# Minibinder replacements against a Rhodopseudomonas TetR-family regulator

A tryptophan sat among the polar side chains of one helix at the binding site on this target, a TetR-family transcriptional regulator from Rhodopseudomonas. All structures and binding changes here came from computational prediction, and none was measured.

Target sequence: MPNIANHPRKLPRQARSLATVGVILDATALLLVDEGYDKTTTNRIAERAGVSIGSLYQYFPNREAVVAAVAQRVEAETSGPLWQILSDTRGQDLRGELKLIVSTSINSFAEALPLKRILLQATSMPATAQWSAAVFQNRLTVLRAFFHAHAGELREGFNSEAASLLIPRMTRSAIDAAILSRPAALVNGELEHELTTMLTSYLVDDRRTGAWRTPRSNE

Starting binder, 68 residues: DEEFEKILKKLKEILEKMSPDEIREVFKKHLKKLNSMFPYENPEEYERGTKILELISEVLIKKEEEEK

Here is the predicted structure of the unmutated complex.
Amino acid sequence: MPNIANHPRKLPRQARSLATVGVILDATALLLVDEGYDKTTTNRIAERAGVSIGSLYQYFPNREAVVAAVAQRVEAETSGPLWQILSDTRGQDLRGELKLIVSTSINSFAEALPLKRILLQATSMPATAQWSAAVFQNRLTVLRAFFHAHAGELREGFNSEAASLLIPRMTRSAIDAAILSRPAALVNGELEHELTTMLTSYLVDDRRTGAWRTPRSNE
Amino acid sequence: DEEFEKILKKLKEILEKMSPDEIREVFKKHLKKLNSMFPYENPEEYERGTKILELISEVLIKKEEEEK
């Protein structure tokens, strides 16, 4: 008798894991928005994702872990472009870069607001408290390089290490507060204006802005 | 571990032969790779990528200071 039972070709573990995790997280995000946190159970997630409950538990010990992973994915997707802009010198002065960074950040967080609000409510933690040590270290590395590139425009006595700890937390906390209590501020220019003003006042030496653009050319 | 440390040493030697502009492009590309990863999926791989980003940044900053 011919043996027609072929074992399925095993996908590379990392690629198969990403696909299965992806459908689990997609289903969770949809359920959170459509049905709310309380109705988003692991059984409902597995059903909507088209995976067995056993497969779900292979990756996630409980619902809280799945929701945290959704929050981490949303964070990476929302914040990645910002951190990429910080890594890319565009020939703008620091003031222009700060304006671009703030506007990009605000616009990114204004997208998919219902999901982001639910995730903040469900985790009950500031988003910055959910950053892994490695994610936080990457962001410090990017900020160190950014401040180095703009060193001549920074205020005197600027402490880049302390600022690198403060700025991401303070900026993100302001955005999270708007998501939770004043979402109009994300789209009407209010938060963008205030954050840009705050960062510019903290970082930029007003006396140096003209020096960077030298009033007299060496003709 | 020890094999990774050897990789870092070799990478540093390669980066030190590059121009600041070339290193800046490596930094941006490596950061883009890290931004596309989910740290919870493979935390060890993500952590190694973090150390590579730090090394690229350190070499870049040093070379930019030497050009002043």

The binder's second helix lay along that tryptophan, target W83, and its neighbours, while the third followed target A134 to H148. Each mutant was built on and compared with the best design so far, called the template. Residues belong to the binder unless marked as the target's.

## Mutant 1

The R24->H, K32->A, I61->M mutant looked like an improvement in the predictions. In helix 2, R24 had only grazed target T89, whereas histidine hydrogen-bonded to target R90 and the target's S87 backbone. A32 kept a backbone bond to target Q84, and M61 packed on target R144 and H148 as isoleucine had. D21 also gained a salt bridge to target R90. Better anchoring of that loop may explain the gain, and all three replacements entered the template.

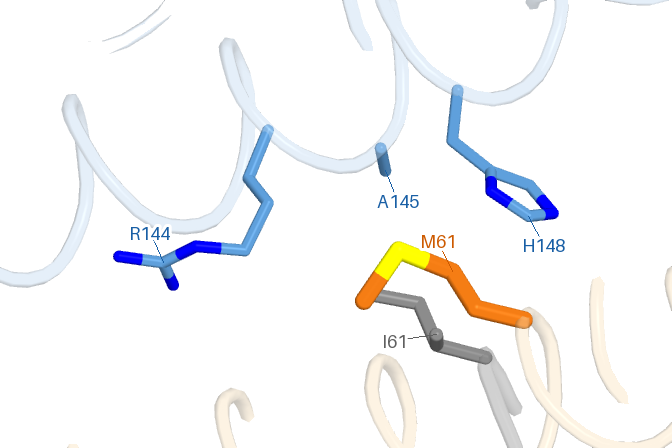
I61->M beside target R144, A145 and H148, with the old side chain gray, the new one orange and target residues blue. Each close-up shows one of several predicted models, with close polar atoms joined by dashes; some don't hold up in repeat predictions, and the text doesn't count them.

## Mutant 2

With D21->S, N35->E and T50->N, recognition of the target was predicted to continue essentially unaltered. S21 lost the salt bridge to target R90, while E35 traded hydrogen bonds to target G80 and Q84 for a salt bridge with target R139. N50 bonded to the target's A134 backbone instead of target N138. Gains and losses perhaps cancelled, and the template stayed.

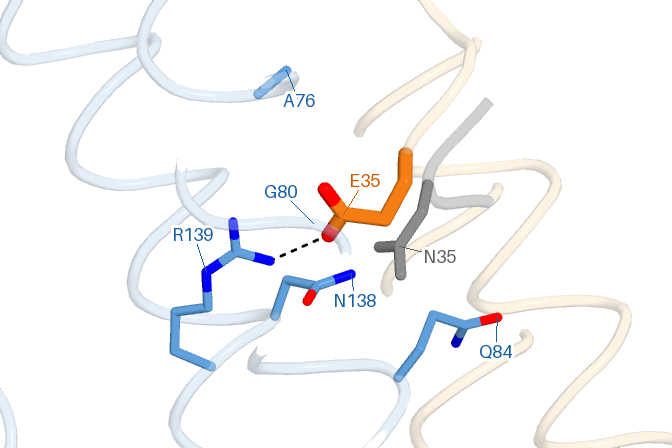
N35->E with target A76, G80, Q84, N138 and R139.

## Mutant 3

The F27->Y, N35->H, T50->K mutant was expected to bind far less avidly than the template. No reliable complex emerged, so its contacts were unknown. F27 in helix 2 had nestled against target S87, V142 and A145, a largely nonpolar patch that might not accept an added hydroxyl.

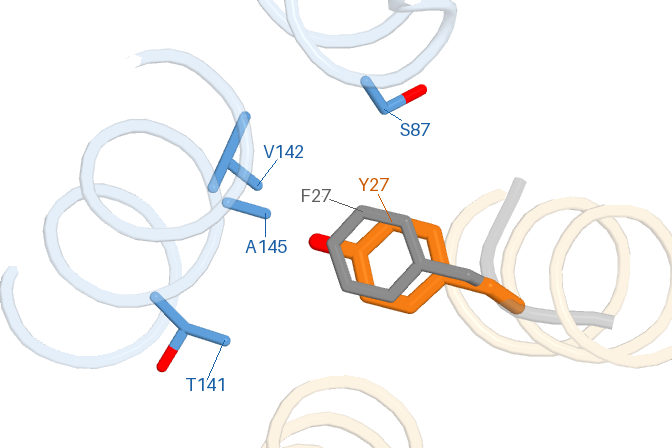
F27->Y, superimposed on the template's pose, with target S87, T141, V142 and A145.

## Mutant 4

L31->Y, T50->I and M61->Q looked like a large step backward in the model. Y31 touched more of the target than leucine had, including W83, but H24 and K28 lost bonds involving the backbone, suggesting that the ring displaced helix 2. I50 could not hydrogen-bond to target N138, and Q61 lost the packing on target R144.

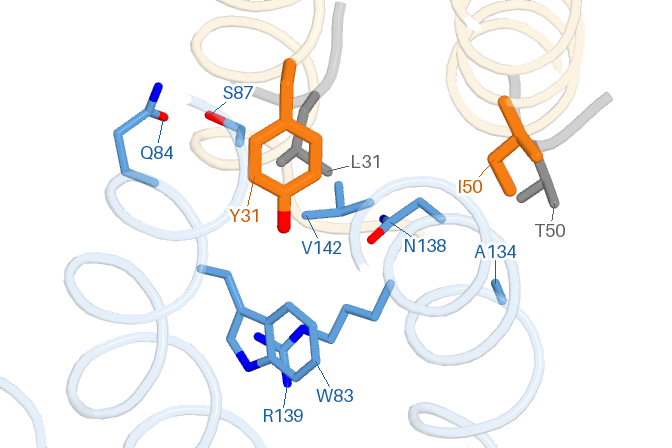
L31->Y and T50->I among target W83, Q84, S87, A134, N138 and V142.

## Mutant 5

Making K28->R, L31->I and Y40->F left predicted recognition about the same. R28 kept the backbone bond to target Q84 but not the salt bridge to target D88. I31 packed much as leucine had, and F40, in the loop between helices 2 and 3, reached target V21 and F60. None was retained.

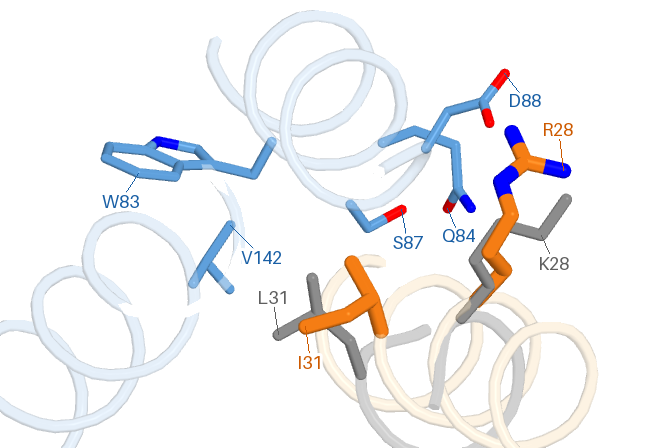
K28->R and L31->I beside target W83, Q84, S87, D88 and V142.

## Mutant 6

The K28->S, Y40->F, E47->Y mutant was expected to bind less avidly than the template. The short serine hydrogen-bonded to target Q84 but gave up lysine's contacts with target S87 and D88, a plausible cost. F40 rested on target A69 and Q72, and position 47 made no lasting contact either way.

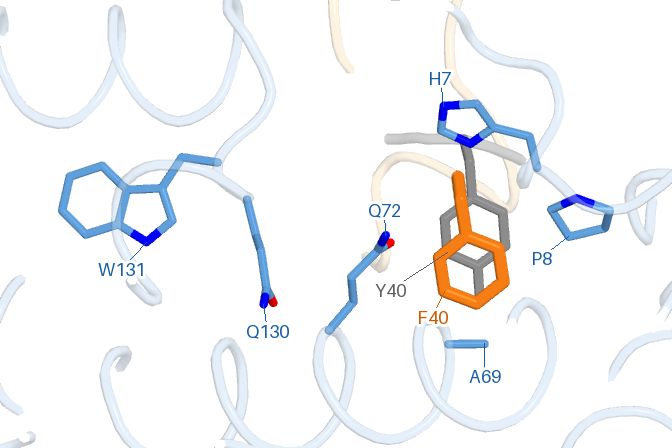
Y40->F with nearby target residues including A69 and Q72.

## Mutant 7

E41->K, L60->F and E64->R looked like a predicted setback. K41 still lay on target L18, and F60 did not engage. Reversing the charge at 64, late in helix 3, removed a salt bridge to target R90, and D21 lost its own. Repulsion between the arginines may have contributed.

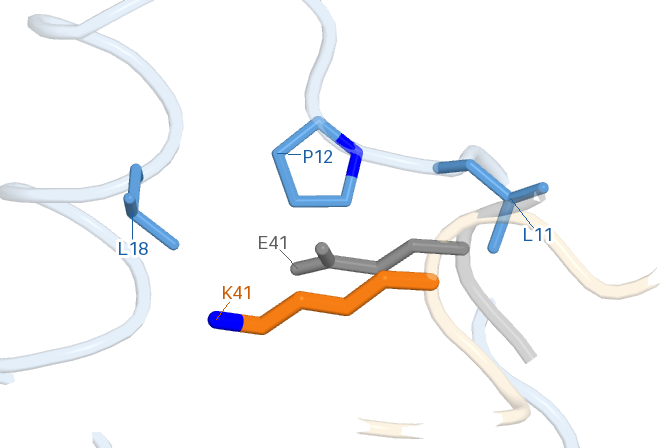
E41->K near target L11, P12 and L18.

## Mutant 8

With E41->Y, E54->H and M61->H, recognition was predicted to deteriorate. Y41 added packing on target V21, and H61 hydrogen-bonded to target H148. However, H61 no longer packed on target R144, and H54 lost glutamate's bond to target Q137. These helix 3 losses possibly outweighed the additions.

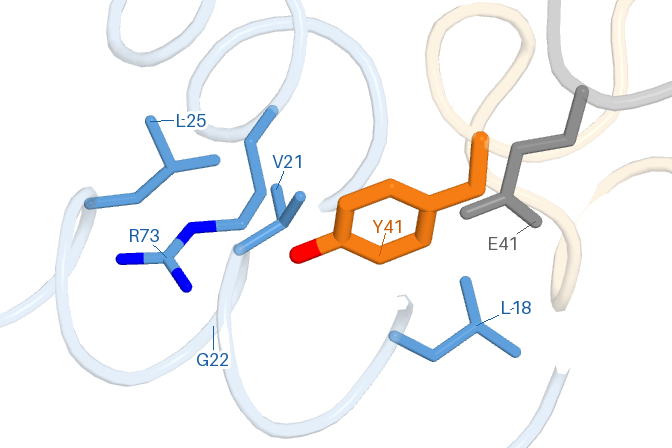
E41->Y with target L18, V21, G22, L25 and R73.

## Mutant 9

The I7->Y, L31->N, K68->R mutant was expected to bind more avidly than the template. L31 had merely packed on target Q84 and V142, whereas asparagine hydrogen-bonded to the target's Q84, S87 and W83 backbone. A compact amide seemed well matched to these polar groups. The terminal R68 newly reached the target's H148 backbone, and Y7 stayed off the interface. The contributions could not be separated, and this mutant became the template.

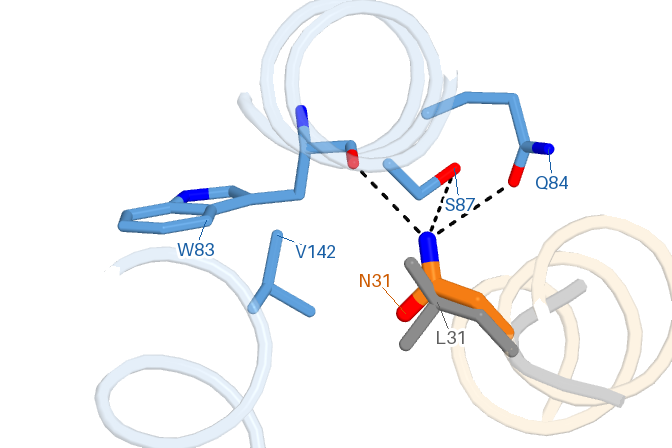
L31->N among target W83, Q84, S87 and V142.

## Mutant 10

K28->Y, Y40->M and R48->K looked like a wash in the predictions. Y28 preserved the backbone bond to target Q84 and covered target S87 and D88, so a positive charge appeared unnecessary there. M40 rested on target A69, which tyrosine had only brushed, and position 48 stayed clear of the target. The template was unchanged.

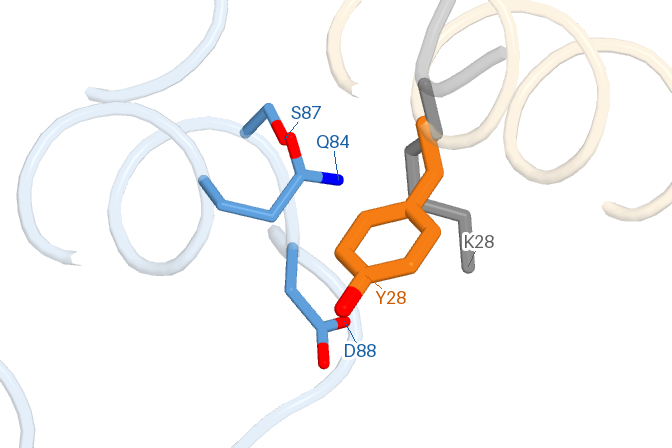
K28->Y against target Q84, S87 and D88.

## Mutant 11

With N35->E, E65->A and R68->W, predicted recognition deteriorated sharply. E35 again paired with target R139 instead of the target's G80 backbone. A65 and W68 both lost hydrogen bonds to target H148, and N31 lost its bond to target S87. Since mutant 2 had tolerated E35, the loosened binder tail was the likelier cause.

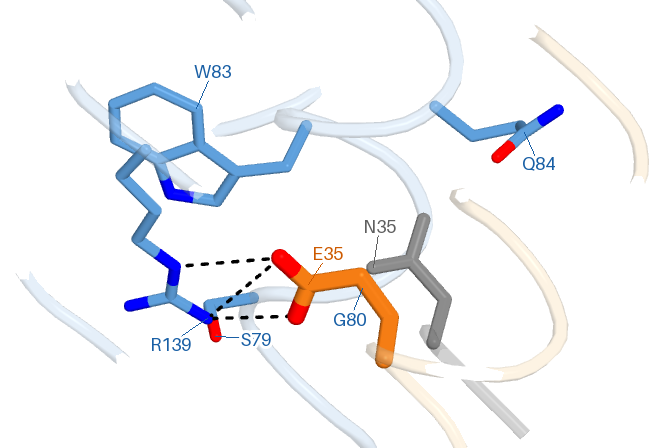
N35->E with target S79, G80, W83, Q84 and R139.

## Mutant 12

The L34->F, F38->Y, E47->S mutant was expected to bind much less avidly than the template. F34 pressed on target N138, which leucine had hardly reached, and T50 lost its packing there. Y38 added a hydrogen bond to target E77, and S47 made no lasting contact. Crowding near target N138 was possible, but the contacts did not explain so large a drop.

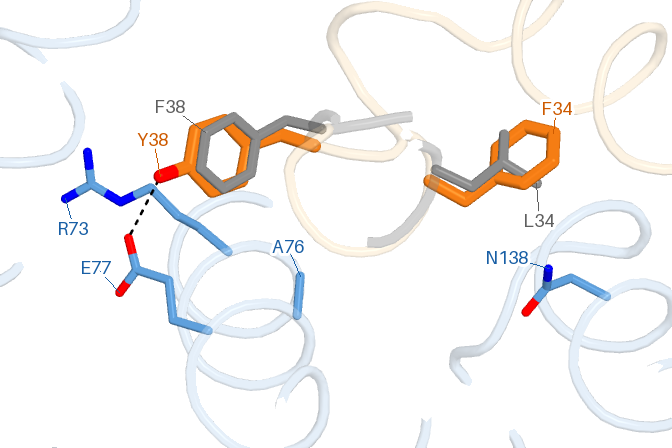
F38->Y and L34->F with target R73, A76, E77 and N138.

## Mutant 13

F27->Y, N35->L and E64->F looked like a major step backward, with no dependable complex predicted. Tyrosine again brought a hydroxyl to the patch at target V142 and A145. Phenylalanine could not reproduce the polar links from E64 to target R90 and H148, nor leucine the side-chain hydrogen bonding of N35.

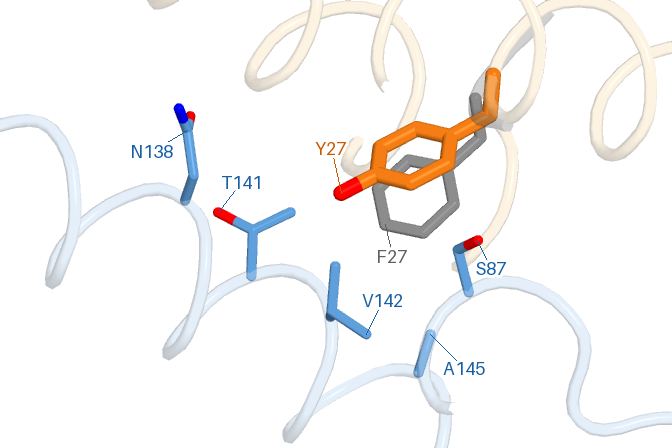
F27->Y near target S87, N138, T141, V142 and A145.

## Mutant 14

After F27->L, L53->K and M61->P, recognition was predicted to deteriorate severely, and the model could not place the binder with confidence. Leucine removed the aromatic ring, lysine put a charge where L53 had packed on target N138 and T141, and proline could have kinked helix 3. Any of these might have sufficed.

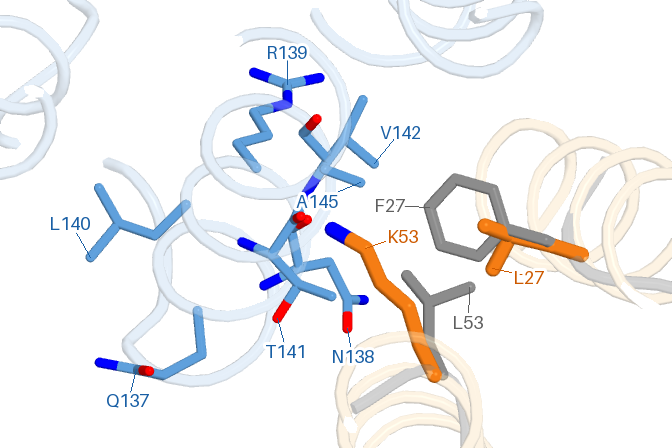
F27->L and L53->K, superimposed on the template's pose, near target N138, T141, V142 and A145.

## Mutant 15

The N35->V, T50->Q, E64->G mutant was expected to bind less avidly than the template. V35 lost the hydrogen bond to the target's G80 backbone, and Q50 kept threonine's packing without its bond to target N138. G64 abandoned target R90 and H148. Polar links thus vanished from both helices, plausibly explaining the decline.

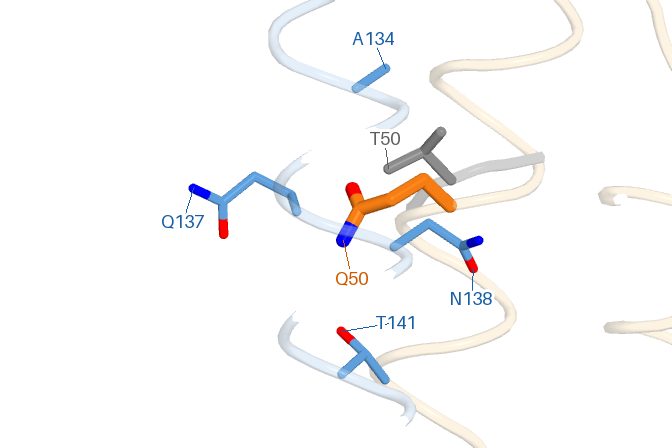
T50->Q beside target A134, Q137, N138 and T141.

## Mutant 16

P20->L, N42->F and T50->A looked like an even trade in the model. L20 lay off the interface, and F42 swapped a hydrogen bond to target Q14 for packing on target L18. A50 only skimmed target N138, suggesting that threonine's bond was dispensable, although F42 may have compensated. The template stayed.

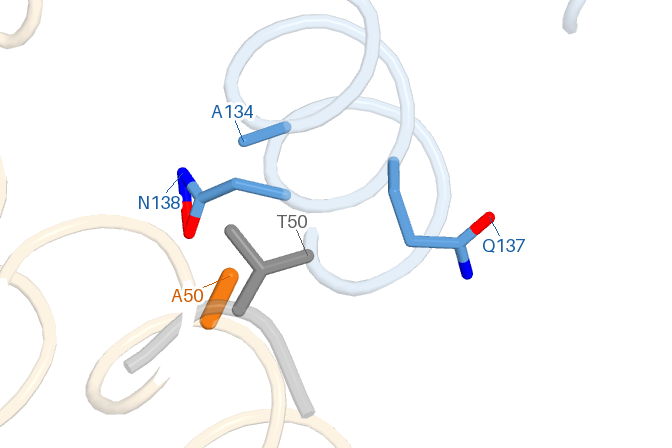
T50->A beside target A134, Q137 and N138.

## Mutant 17

With F27->H, E64->S and R68->H, predicted recognition fell steeply, and no trustworthy pose was found. Histidine offered a smaller, polar ring to the patch at target V142 and A145. The shorter S64 and H68 probably could not sustain the former links to target R90 and H148.

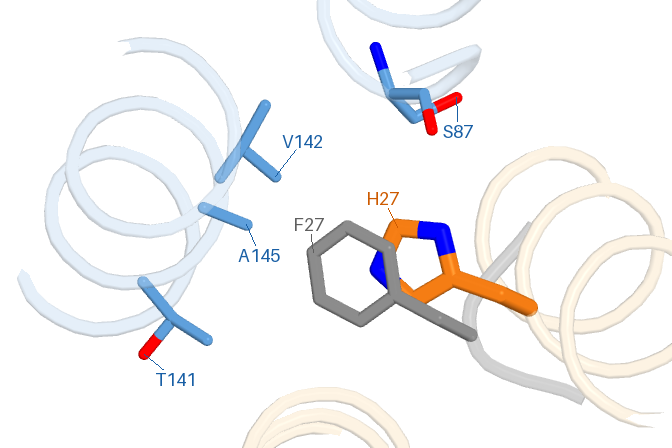
F27->H with target S87, T141, V142 and A145.

## The resulting design

Mutant 9 was the best design overall, carrying I7->Y, R24->H, L31->N, K32->A, I61->M and K68->R. Its interface was predicted with confidence, and it was expected to bind better than the starting binder.

Final sequence: DEEFEKYLKKLKEILEKMSPDEIHEVFKKHNAKLNSMFPYENPEEYERGTKILELISEVLMKKEEEER

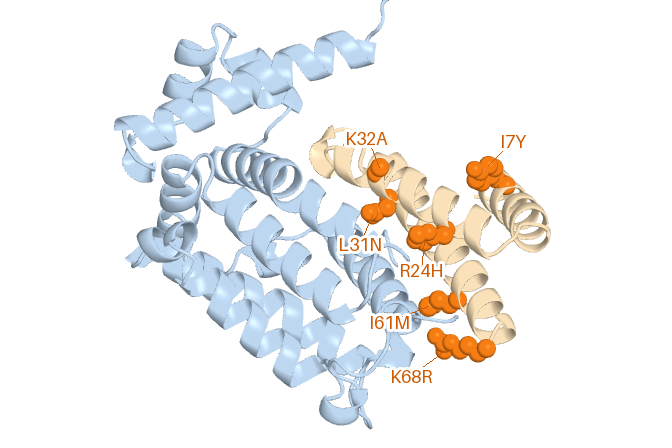
The final complex, with the target pale blue, the binder pale orange and side chains that differ from the start as orange spheres.

## What the predictions favored

Because replacements always came in groups, these preferences were inferences. The predictions favored phenylalanine at 27 against target S87, V142 and A145; every mutant with tyrosine, leucine or histidine there lacked a reliable pose. Around that ring, they favored compact hydrogen-bonding side chains: H24 at the target's S87 to R90 stretch, N31 by target W83, Q84 and S87, and N35 at target G80. Position 28 accepted lysine, arginine or tyrosine, all long enough to reach target D88.

Along helix 3, the favored design packed Y46, L53 and M61 against the target's A134 to H148 stretch. Position 50 tolerated threonine, asparagine or alanine, while larger residues appeared only in poorer mutants. At the tail, the predictions favored an acidic E64 facing target R90, with E65 and R68 hydrogen-bonding to target H148.

Changes to avoid included replacing F27 or E64, putting bulky aromatics at 31 or 34, stripping the bonds to target H148, and introducing proline into helix 3. Extra contacts alone did not ensure better predicted binding.